The target is an anti-sigma factor antagonist, a type of bacterial protein that helps regulate transcription, and the binder is a nanobody.

Target sequence: MDIKVNTREIAGNAQAVEVQGEIDVYTSPRVKETINELIEKGHYHLVINLEGVRYIDSTGLGVLIGALKKVREHSGRILLICTNRQIERIFNITGLVKIFEIFKDEEEAVKVLAPAG

Starting nanobody sequence: QVQLVESGGGLVQAGDSLRVSCAGSGFPFDEYMMGWFRQAPGKEREFVASIYEEIYEEYADSVRGRFTISRDNAESMMYLQMNSLKPEDTAVYYCAAVKGFTPGYKNEEVYEYWGQGTQVTVSS

Here is the predicted structure of the unmutated complex.
Amino acid sequence: MDIKVNTREIAGNAQAVEVQGEIDVYTSPRVKETINELIEKGHYHLVINLEGVRYIDSTGLGVLIGALKKVREHSGRILLICTNRQIERIFNITGLVKIFEIFKDEEEAVKVLAPAG
Amino acid sequence: QVQLVESGGGLVQAGDSLRVSCAGSGFPFDEYMMGWFRQAPGKEREFVASIYEEIYEEYADSVRGRFTISRDNAESMMYLQMNSLKPEDTAVYYCAAVKGFTPGYKNEEVYEYWGQGTQVTVSS
């Protein structure tokens, strides 16, 4: 049940959040804390890379929705990287594709980011 | 103690608008997914709308485009704005709450807390 969450600076004054493992009720607090720390430091443009995520439950989805609300309060954006078909299906079934921008790789996501103001 | 209290129901004419409200207390309101359900006489209670984090909104097909759900977490309030009302919208409207994001939001069984309901009657 290990989860790994790494962050790094990327182009466009944005931060990448790379997650590996399973996001569930036990591990999602780690993801939430990492994201909240970035937002508290003034980073409102986040690229959350879910390529290494094998599973996400409703608690994990809730963390992503909460993060989106928080960055939008600062005119920020969350872009998701997802290539796992099972995870993509979860986003489609829940209707989350209507509120999240989802990309196949980081380079495509960075192209749509506006310069941070 | 958790409480959900609906208000704002009444008698209106077809084509009118009405806003019903739900006041929540006794729980961390902003952490909950909120929903509206309704029950017409002789029918099962049915899903109307739900909202999570003010940005995730879902509607039953029968009300999409006419009803708007919203919430004010600072005041612990949820609202349902009902426009272009039809006699078929006549029902007792209930607010409901469940902790966290819940993809089963259309199923009344997932909700932990319920209000007593407010009557909305739409005459032709």
């Amino acid at each position: 049940m290990d989860i790994k969450v790494n962050t790094r600076e990327i182009a466009g004054n944005a931060q990448a959040v790379e997650v590996q493992g399973e996001i569930d009720v036990y591990t999602s607090p780690r993801v939430k804390e990492t994201i909240n720390e970035l937002i508290e430091k003034g980073h409102y443009h986040l690229v959350i890379n879910l390529e290494g995520v094998r599973y996400i439950d409703s608690t994990g989805l809730g963390v992503l929705i909460g993060a989106l609300k928080k960055v939008r309060e600062h005119s920020g954006r969350i872009l998701l990287i997802c290539t796992n078909r099972q995870i993509e299906r979860i986003f489609n079934i829940t209707g989350l594709v209507k509120i999240f921008e989802i990309f196949k790789d980081e380079e495509e996501a960075v192209k749509v980011l506006a310069p941070a103001g | 103690q958790v409480q959900l209290v609906e208000s704002g129901g009444g008698l209106v004419q077809a084509g009118d608008s009405l806003r019903v409200s739900c006041a929540g207390s006794g729980f961390p309101f902003d952490e909950y997914m909120m929903g509206w359900f309704r029950q017409a006489p002789g029918k099962e209670r049915e899903f109307v709308a739900s909202i999570y984090e003010e940005i995730y909104e879902e509607y039953a097909d029968s009300v999409r485009g006419r009803f708007t759900i919203s919430r004010d977490n600072a005041e612990s309030m949820m609202y349902l704005q009902m426009n272009s009302l039809k006699p078929e919208d006549t029902a007792v409207y209930y607010c409901a709450a469940v902790k966290g994001f819940t993809p089963g939001y259309k199923n009344e069984e997932v909700y932990e807390y319920w209000g007593q309901g407010t009557q909305v009657t739409v005459s032709s």

The site is mostly helical. One stretch of the target runs from Ser58 past Leu61, Gly62 and Ile65 to Lys69, and another presents Thr94, Leu96, Lys98 and Ile99. The nanobody meets them with its CDR2 and CDR3 loops. Residues are numbered sequentially along each chain, not by an antibody scheme.

All structures and outcomes here are computed predictions, and none has been measured. Each mutant is compared with the parent, meaning the best design so far.

What happens when the binder's tyrosine 52 is changed to arginine?

Result: The mutation is predicted to be very harmful. In the parent, this CDR2 tyrosine lies against the target's Gly62 and Ile65, whereas the mutant cannot be placed reliably at all. A flexible, charged side chain is probably a poor substitute for a flat ring on this nonpolar patch.

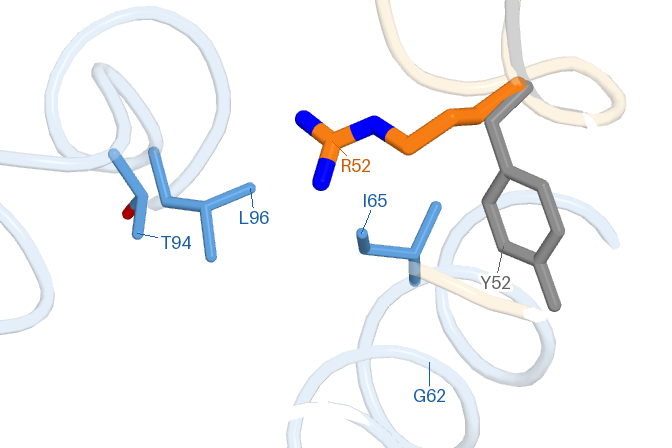
Tyrosine 52 to arginine, overlaid on the parent's pose near target Gly62 and Ile65, with the old side chain gray, the new one orange and target residues blue. Throughout, dashed lines are the polar contacts of just the one model drawn; the description keeps to bonds found in a majority of the models.

How does the binder fare with two CDR3 mutations, phenylalanine 101 to tyrosine and proline 103 to leucine?

Result: Together they are predicted to be very harmful. Tyr101 keeps the phenylalanine's contacts with the target's Leu61, Gly62 and Ile65 and adds Ser58. Leu103 stays against target Thr94 and trades the proline's packing on Ser58 for a backbone hydrogen bond. These contacts do not explain the decline, and this mutant alone cannot assign the blame.

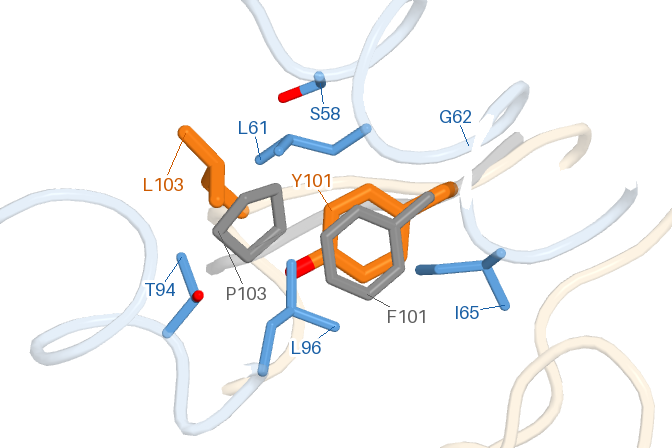
Phenylalanine 101 to tyrosine and proline 103 to leucine, near target Ser58, Leu61, Ile65 and Thr94.

What about changing glutamate 58 to aspartate in the binder's CDR2?

Result: This is predicted to be harmless but no improvement, so the parent stays. The glutamate forms a salt bridge with the target's Lys98, while the shorter aspartate makes no lasting contact. That bridge appears to contribute little.

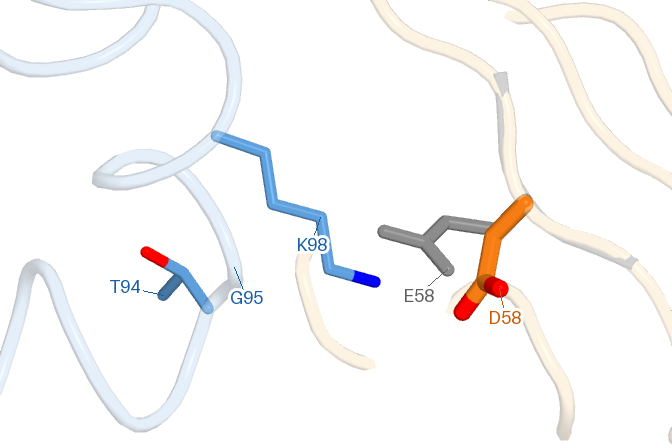
Glutamate 58 to aspartate, near target Thr94, Gly95 and Lys98.

What does phenylalanine 101 to tyrosine do on its own in the binder?

Result: Alone, too, it is predicted to be very harmful. The ring again touches the target's Ser58, Leu61, Gly62 and Ile65, but the binder's Pro103 loses target Thr94. The added hydroxyl may be hard to accommodate on this largely nonpolar surface. This mutation could account for the earlier pair's decline, leaving the effect of Leu103 unknown.

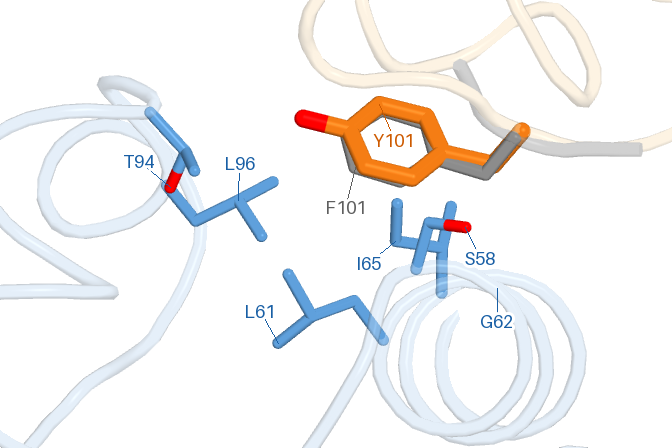
Phenylalanine 101 to tyrosine, near target Ser58, Leu61, Gly62 and Ile65.

How does the binder respond to changing tyrosine 52 to tryptophan?

Result: The prediction is strongly harmful. Where tyrosine rests on the target's Gly62 and Ile65, tryptophan leaves the complex without a dependable arrangement. Aromatic character is evidently not enough, and the larger ring system may not fit so close to the helix.

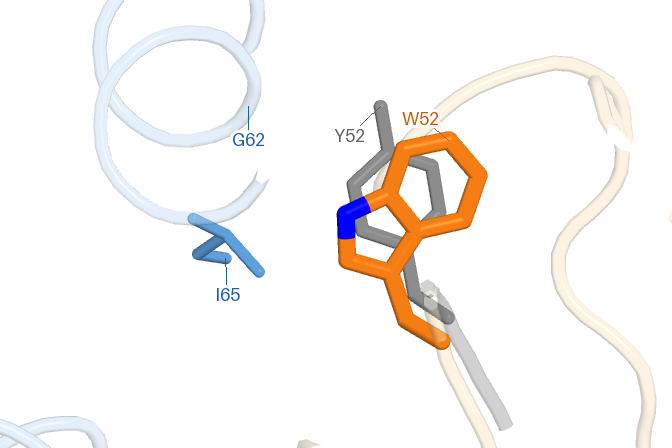
Tyrosine 52 to tryptophan, beside target Gly62 and Ile65.

What follows from changing tyrosine 56 to tryptophan in the binder's CDR2?

Result: This mutation is predicted to be helpful, and the mutant becomes the parent. Like the tyrosine, Trp56 hydrogen-bonds to the backbone of target Thr94 and touches Leu96, but it also reaches Ile99. The broader ring plausibly covers more hydrophobic surface while still supplying a hydrogen-bond donor. The gain comes even though the binder's Phe101 loses contact with target Gly62.

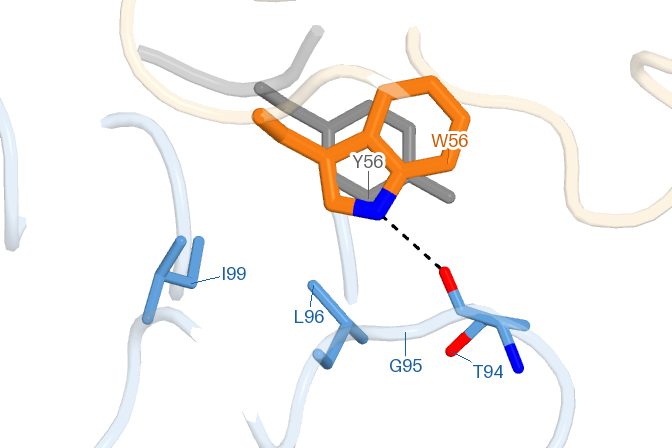
Tyrosine 56 to tryptophan, near target Thr94, Leu96 and Ile99.

What is the effect of isoleucine 55 to valine in the binder's CDR2, together with tyrosine 105 to phenylalanine in CDR3?

Result: The pair is predicted to be helpful, and both mutations are carried forward. The smaller Val55 retains the target's Leu68 and Lys69 but gives up Ile65 and Ile99. Phe105, like the tyrosine, only grazes target Ile93 and Thr94. The contacts offer no clear reason for the gain, and neither mutation can be credited separately.

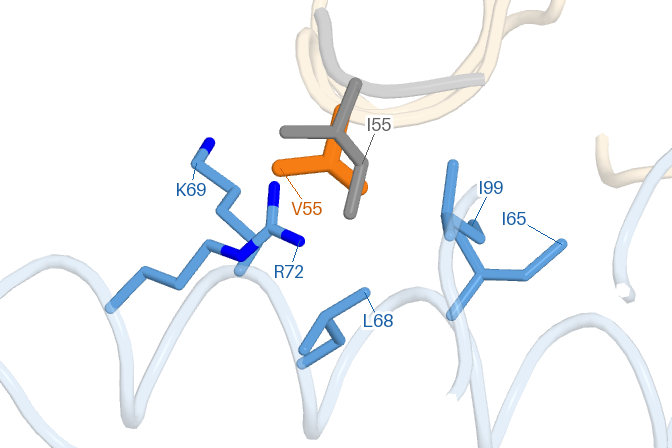
Isoleucine 55 to valine, near target Ile65, Leu68, Lys69 and Ile99.

What if the binder's tryptophan 56 goes back to tyrosine while phenylalanine 101 changes to glutamate?

Result: The combination is predicted to be very harmful. In the parent, Trp56 meets the target's Thr94, Leu96 and Ile99, and Phe101 meets Leu61, Ile65 and Thr94; the mutant has no trustworthy docked position. Since the starting design docks with Tyr56, a charge on the hydrophobic patch is the likelier cause, though it is not tested alone.

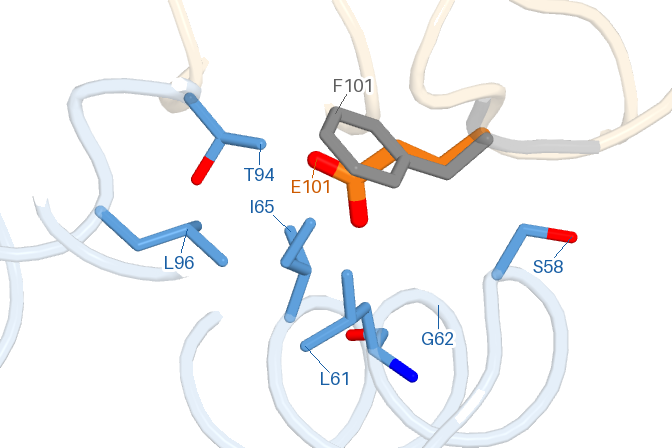
Phenylalanine 101 to glutamate, overlaid on the parent's pose near target Leu61, Ile65 and Thr94.

How does threonine 102 to serine affect the binder's CDR3?

Result: It is predicted to be harmless, with no real change, and is not kept. The threonine just brushes the target's Ser58, and serine has no consistent contact. Losing a methyl group at the edge of the interface seems to matter little.

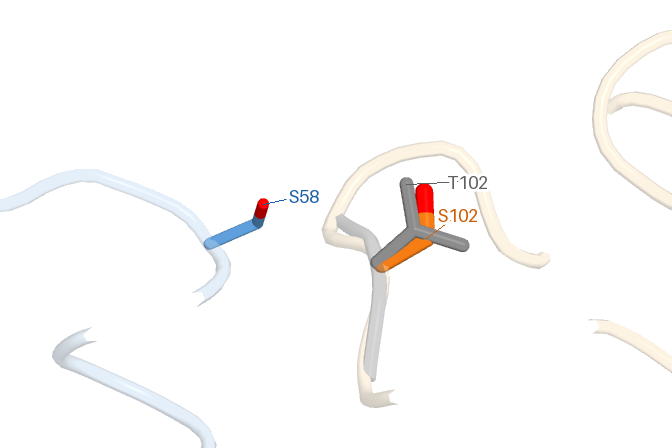
Threonine 102 to serine, beside target Ser58.

What comes of changing the binder's phenylalanine 101 to isoleucine?

Result: A large, harmful effect is predicted. Ile101 keeps the target's Leu61 and Ile65, drops Thr94 and makes a backbone-to-backbone hydrogen bond with Ser58. The binder's Tyr52 gains target Gly62, but its Glu53, Val55 and Pro103 lose target Gly66, Leu68 and Ser58, respectively. The smaller, branched side chain may change how both loops sit.

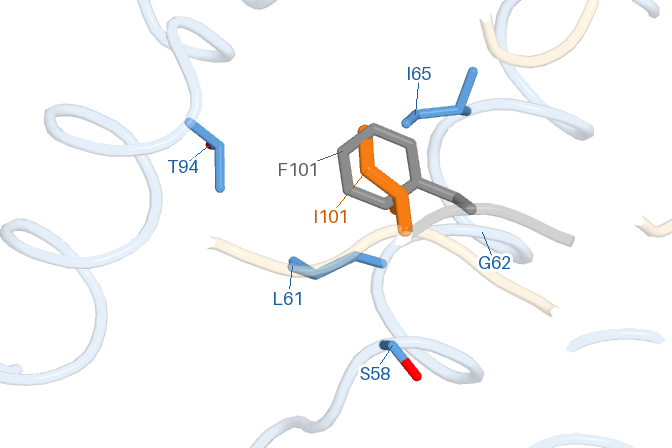
Phenylalanine 101 to isoleucine, near target Ser58, Leu61, Ile65 and Thr94.

How does the binder do with tyrosine 52 to leucine?

Result: This is predicted to be very harmful. The parent's tyrosine contacts target Ile65, but with leucine no convincing complex emerges. Taken with arginine and tryptophan, this suggests that the position needs tyrosine's particular size and shape, and perhaps its hydroxyl.

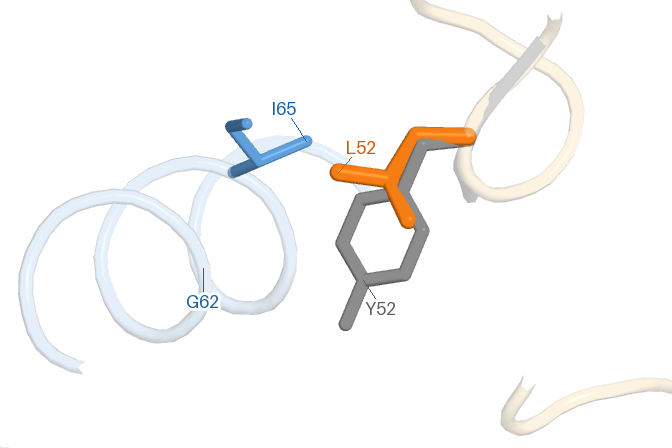
Tyrosine 52 to leucine, overlaid on the parent's pose beside target Gly62 and Ile65.

What happens with phenylalanine 101 to leucine in the binder?

Result: The mutant is predicted to suffer a very harmful change. Leu101 retains only target Thr94, losing Leu61 and Ile65. The binder's Glu53, Val55 and Pro103 shed the same contacts as in the isoleucine mutant. Hydrophobicity alone seems unable to replace a flat, unsubstituted ring here.

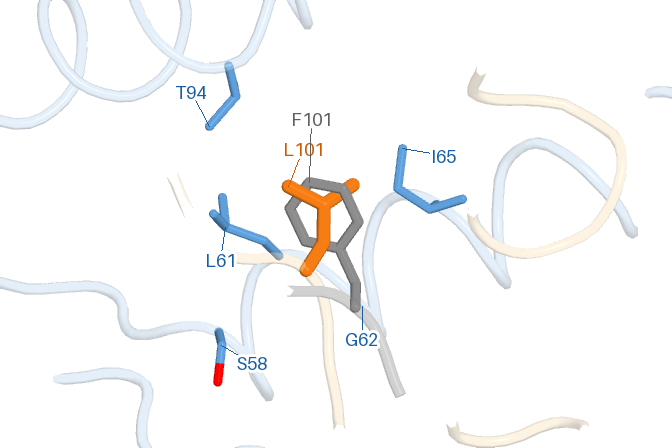
Phenylalanine 101 to leucine, near target Leu61, Ile65 and Thr94.

What does glutamate 53 to proline do in the binder's CDR2?

Result: It is predicted to be strongly harmful. The glutamate lies along the target's Ile65, Gly66 and Lys69 and forms a salt bridge with that lysine, while proline touches only Ile65. The binder's Val55 also loses target Leu68, although its Phe101 gains Leu96. Both the missing charge and proline's constrained backbone could contribute.

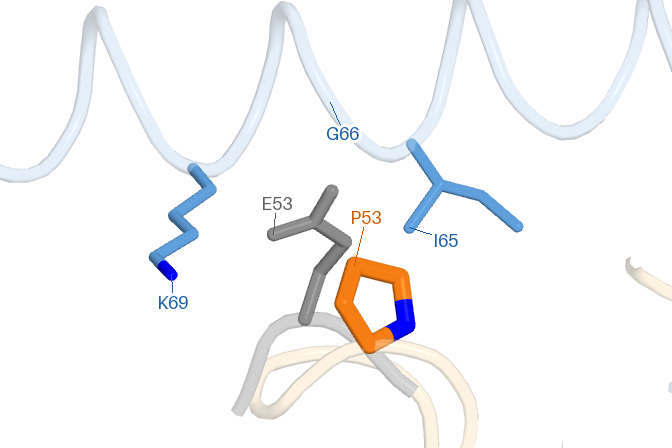
Glutamate 53 to proline, near target Ile65, Gly66 and Lys69.

What is the outcome of phenylalanine 105 to arginine in the binder?

Result: The prediction is very harmful. Phe105 only skims the target's Ile93 and Thr94, and arginine holds no stable contact. Elsewhere, the binder's Glu58 loses its salt bridge to target Lys98 and its Pro103 loses Ser58, while its Phe101 gains Gly62. So large an effect from a peripheral residue suggests that the ring may help support CDR3.

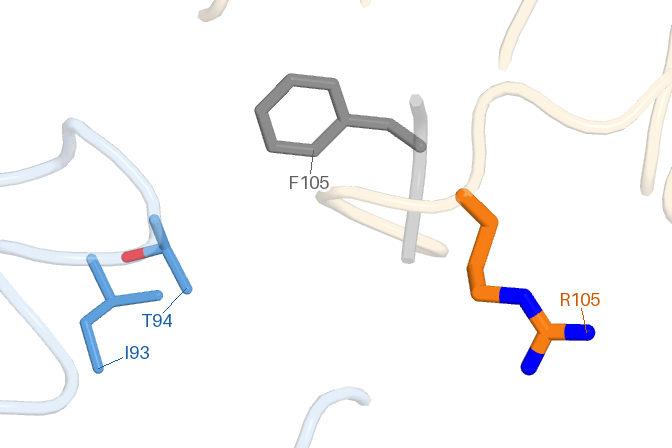
Phenylalanine 105 to arginine, near target Ile93 and Thr94.

How does proline 103 to methionine play out in the binder's CDR3?

Result: The mutation is predicted to be helpful and is kept. Proline contacts the target's Ser58 and Thr94; methionine touches Asp57, Leu61 and Thr94 and makes a backbone hydrogen bond to Ser58. The binder's Tyr52, Trp56 and Phe101 gain target Gly62, Ile65 and Ser58, respectively, while its Val55 loses Leu68. The long, flexible side chain probably fills space that proline cannot reach, and it frees a backbone NH.

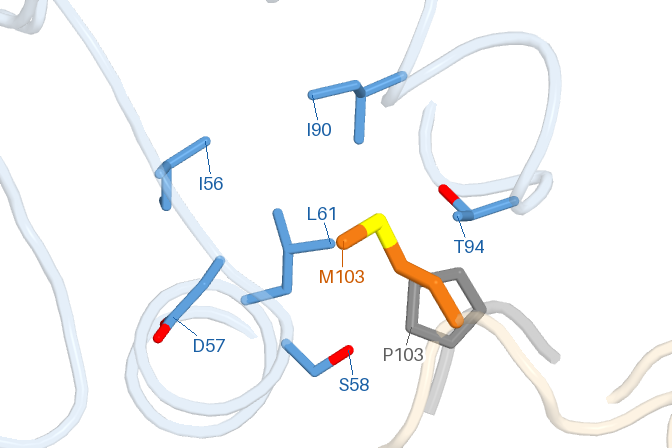
Proline 103 to methionine, near target Asp57, Ser58, Leu61 and Thr94.

The best design overall carries four mutations: isoleucine 55 to valine, tyrosine 56 to tryptophan, proline 103 to methionine and tyrosine 105 to phenylalanine. It is predicted to be far better than the start, and its interface is modelled with confidence.

Final nanobody sequence: QVQLVESGGGLVQAGDSLRVSCAGSGFPFDEYMMGWFRQAPGKEREFVASIYEEVWEEYADSVRGRFTISRDNAESMMYLQMNSLKPEDTAVYYCAAVKGFTMGFKNEEVYEYWGQGTQVTVSS

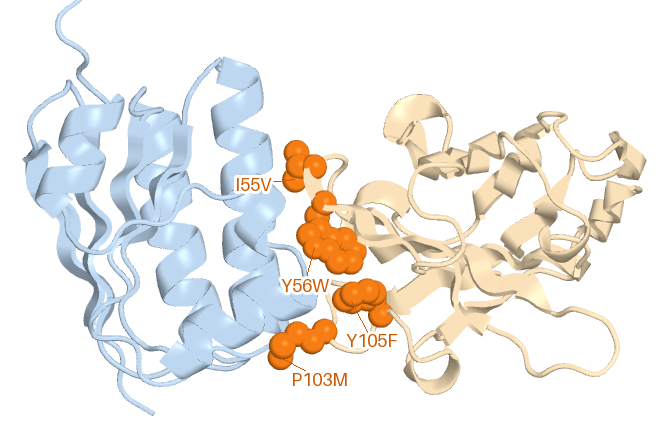
The final complex, with the target pale blue, the binder pale orange and side chains that differ from the start as orange spheres.

For this target, the predictions favor closely fitting aromatic rings over the helix bearing Leu61, Gly62 and Ile65, supplied by the binder's Tyr52 and Phe101. Beside them, they favor a large ring with a hydrogen-bond donor at binder position 56, where tryptophan spans target Leu96, Ile99 and the Thr94 backbone. A long, flexible, nonpolar side chain suits binder position 103, reaching target Leu61 and Thr94.

At the rim, the favored design keeps its Glu53 and Glu54 paired with target Lys69, though Glu54 is untested. The binder's Val55 and Phe105 are supported only as a pair, and its positions 58 and 102 tolerate conservative shortening. In the binder, the predictions argue against arginine, tryptophan or leucine at 52, tyrosine, aliphatic residues and probably a charge at 101, proline at 53, and arginine at 105.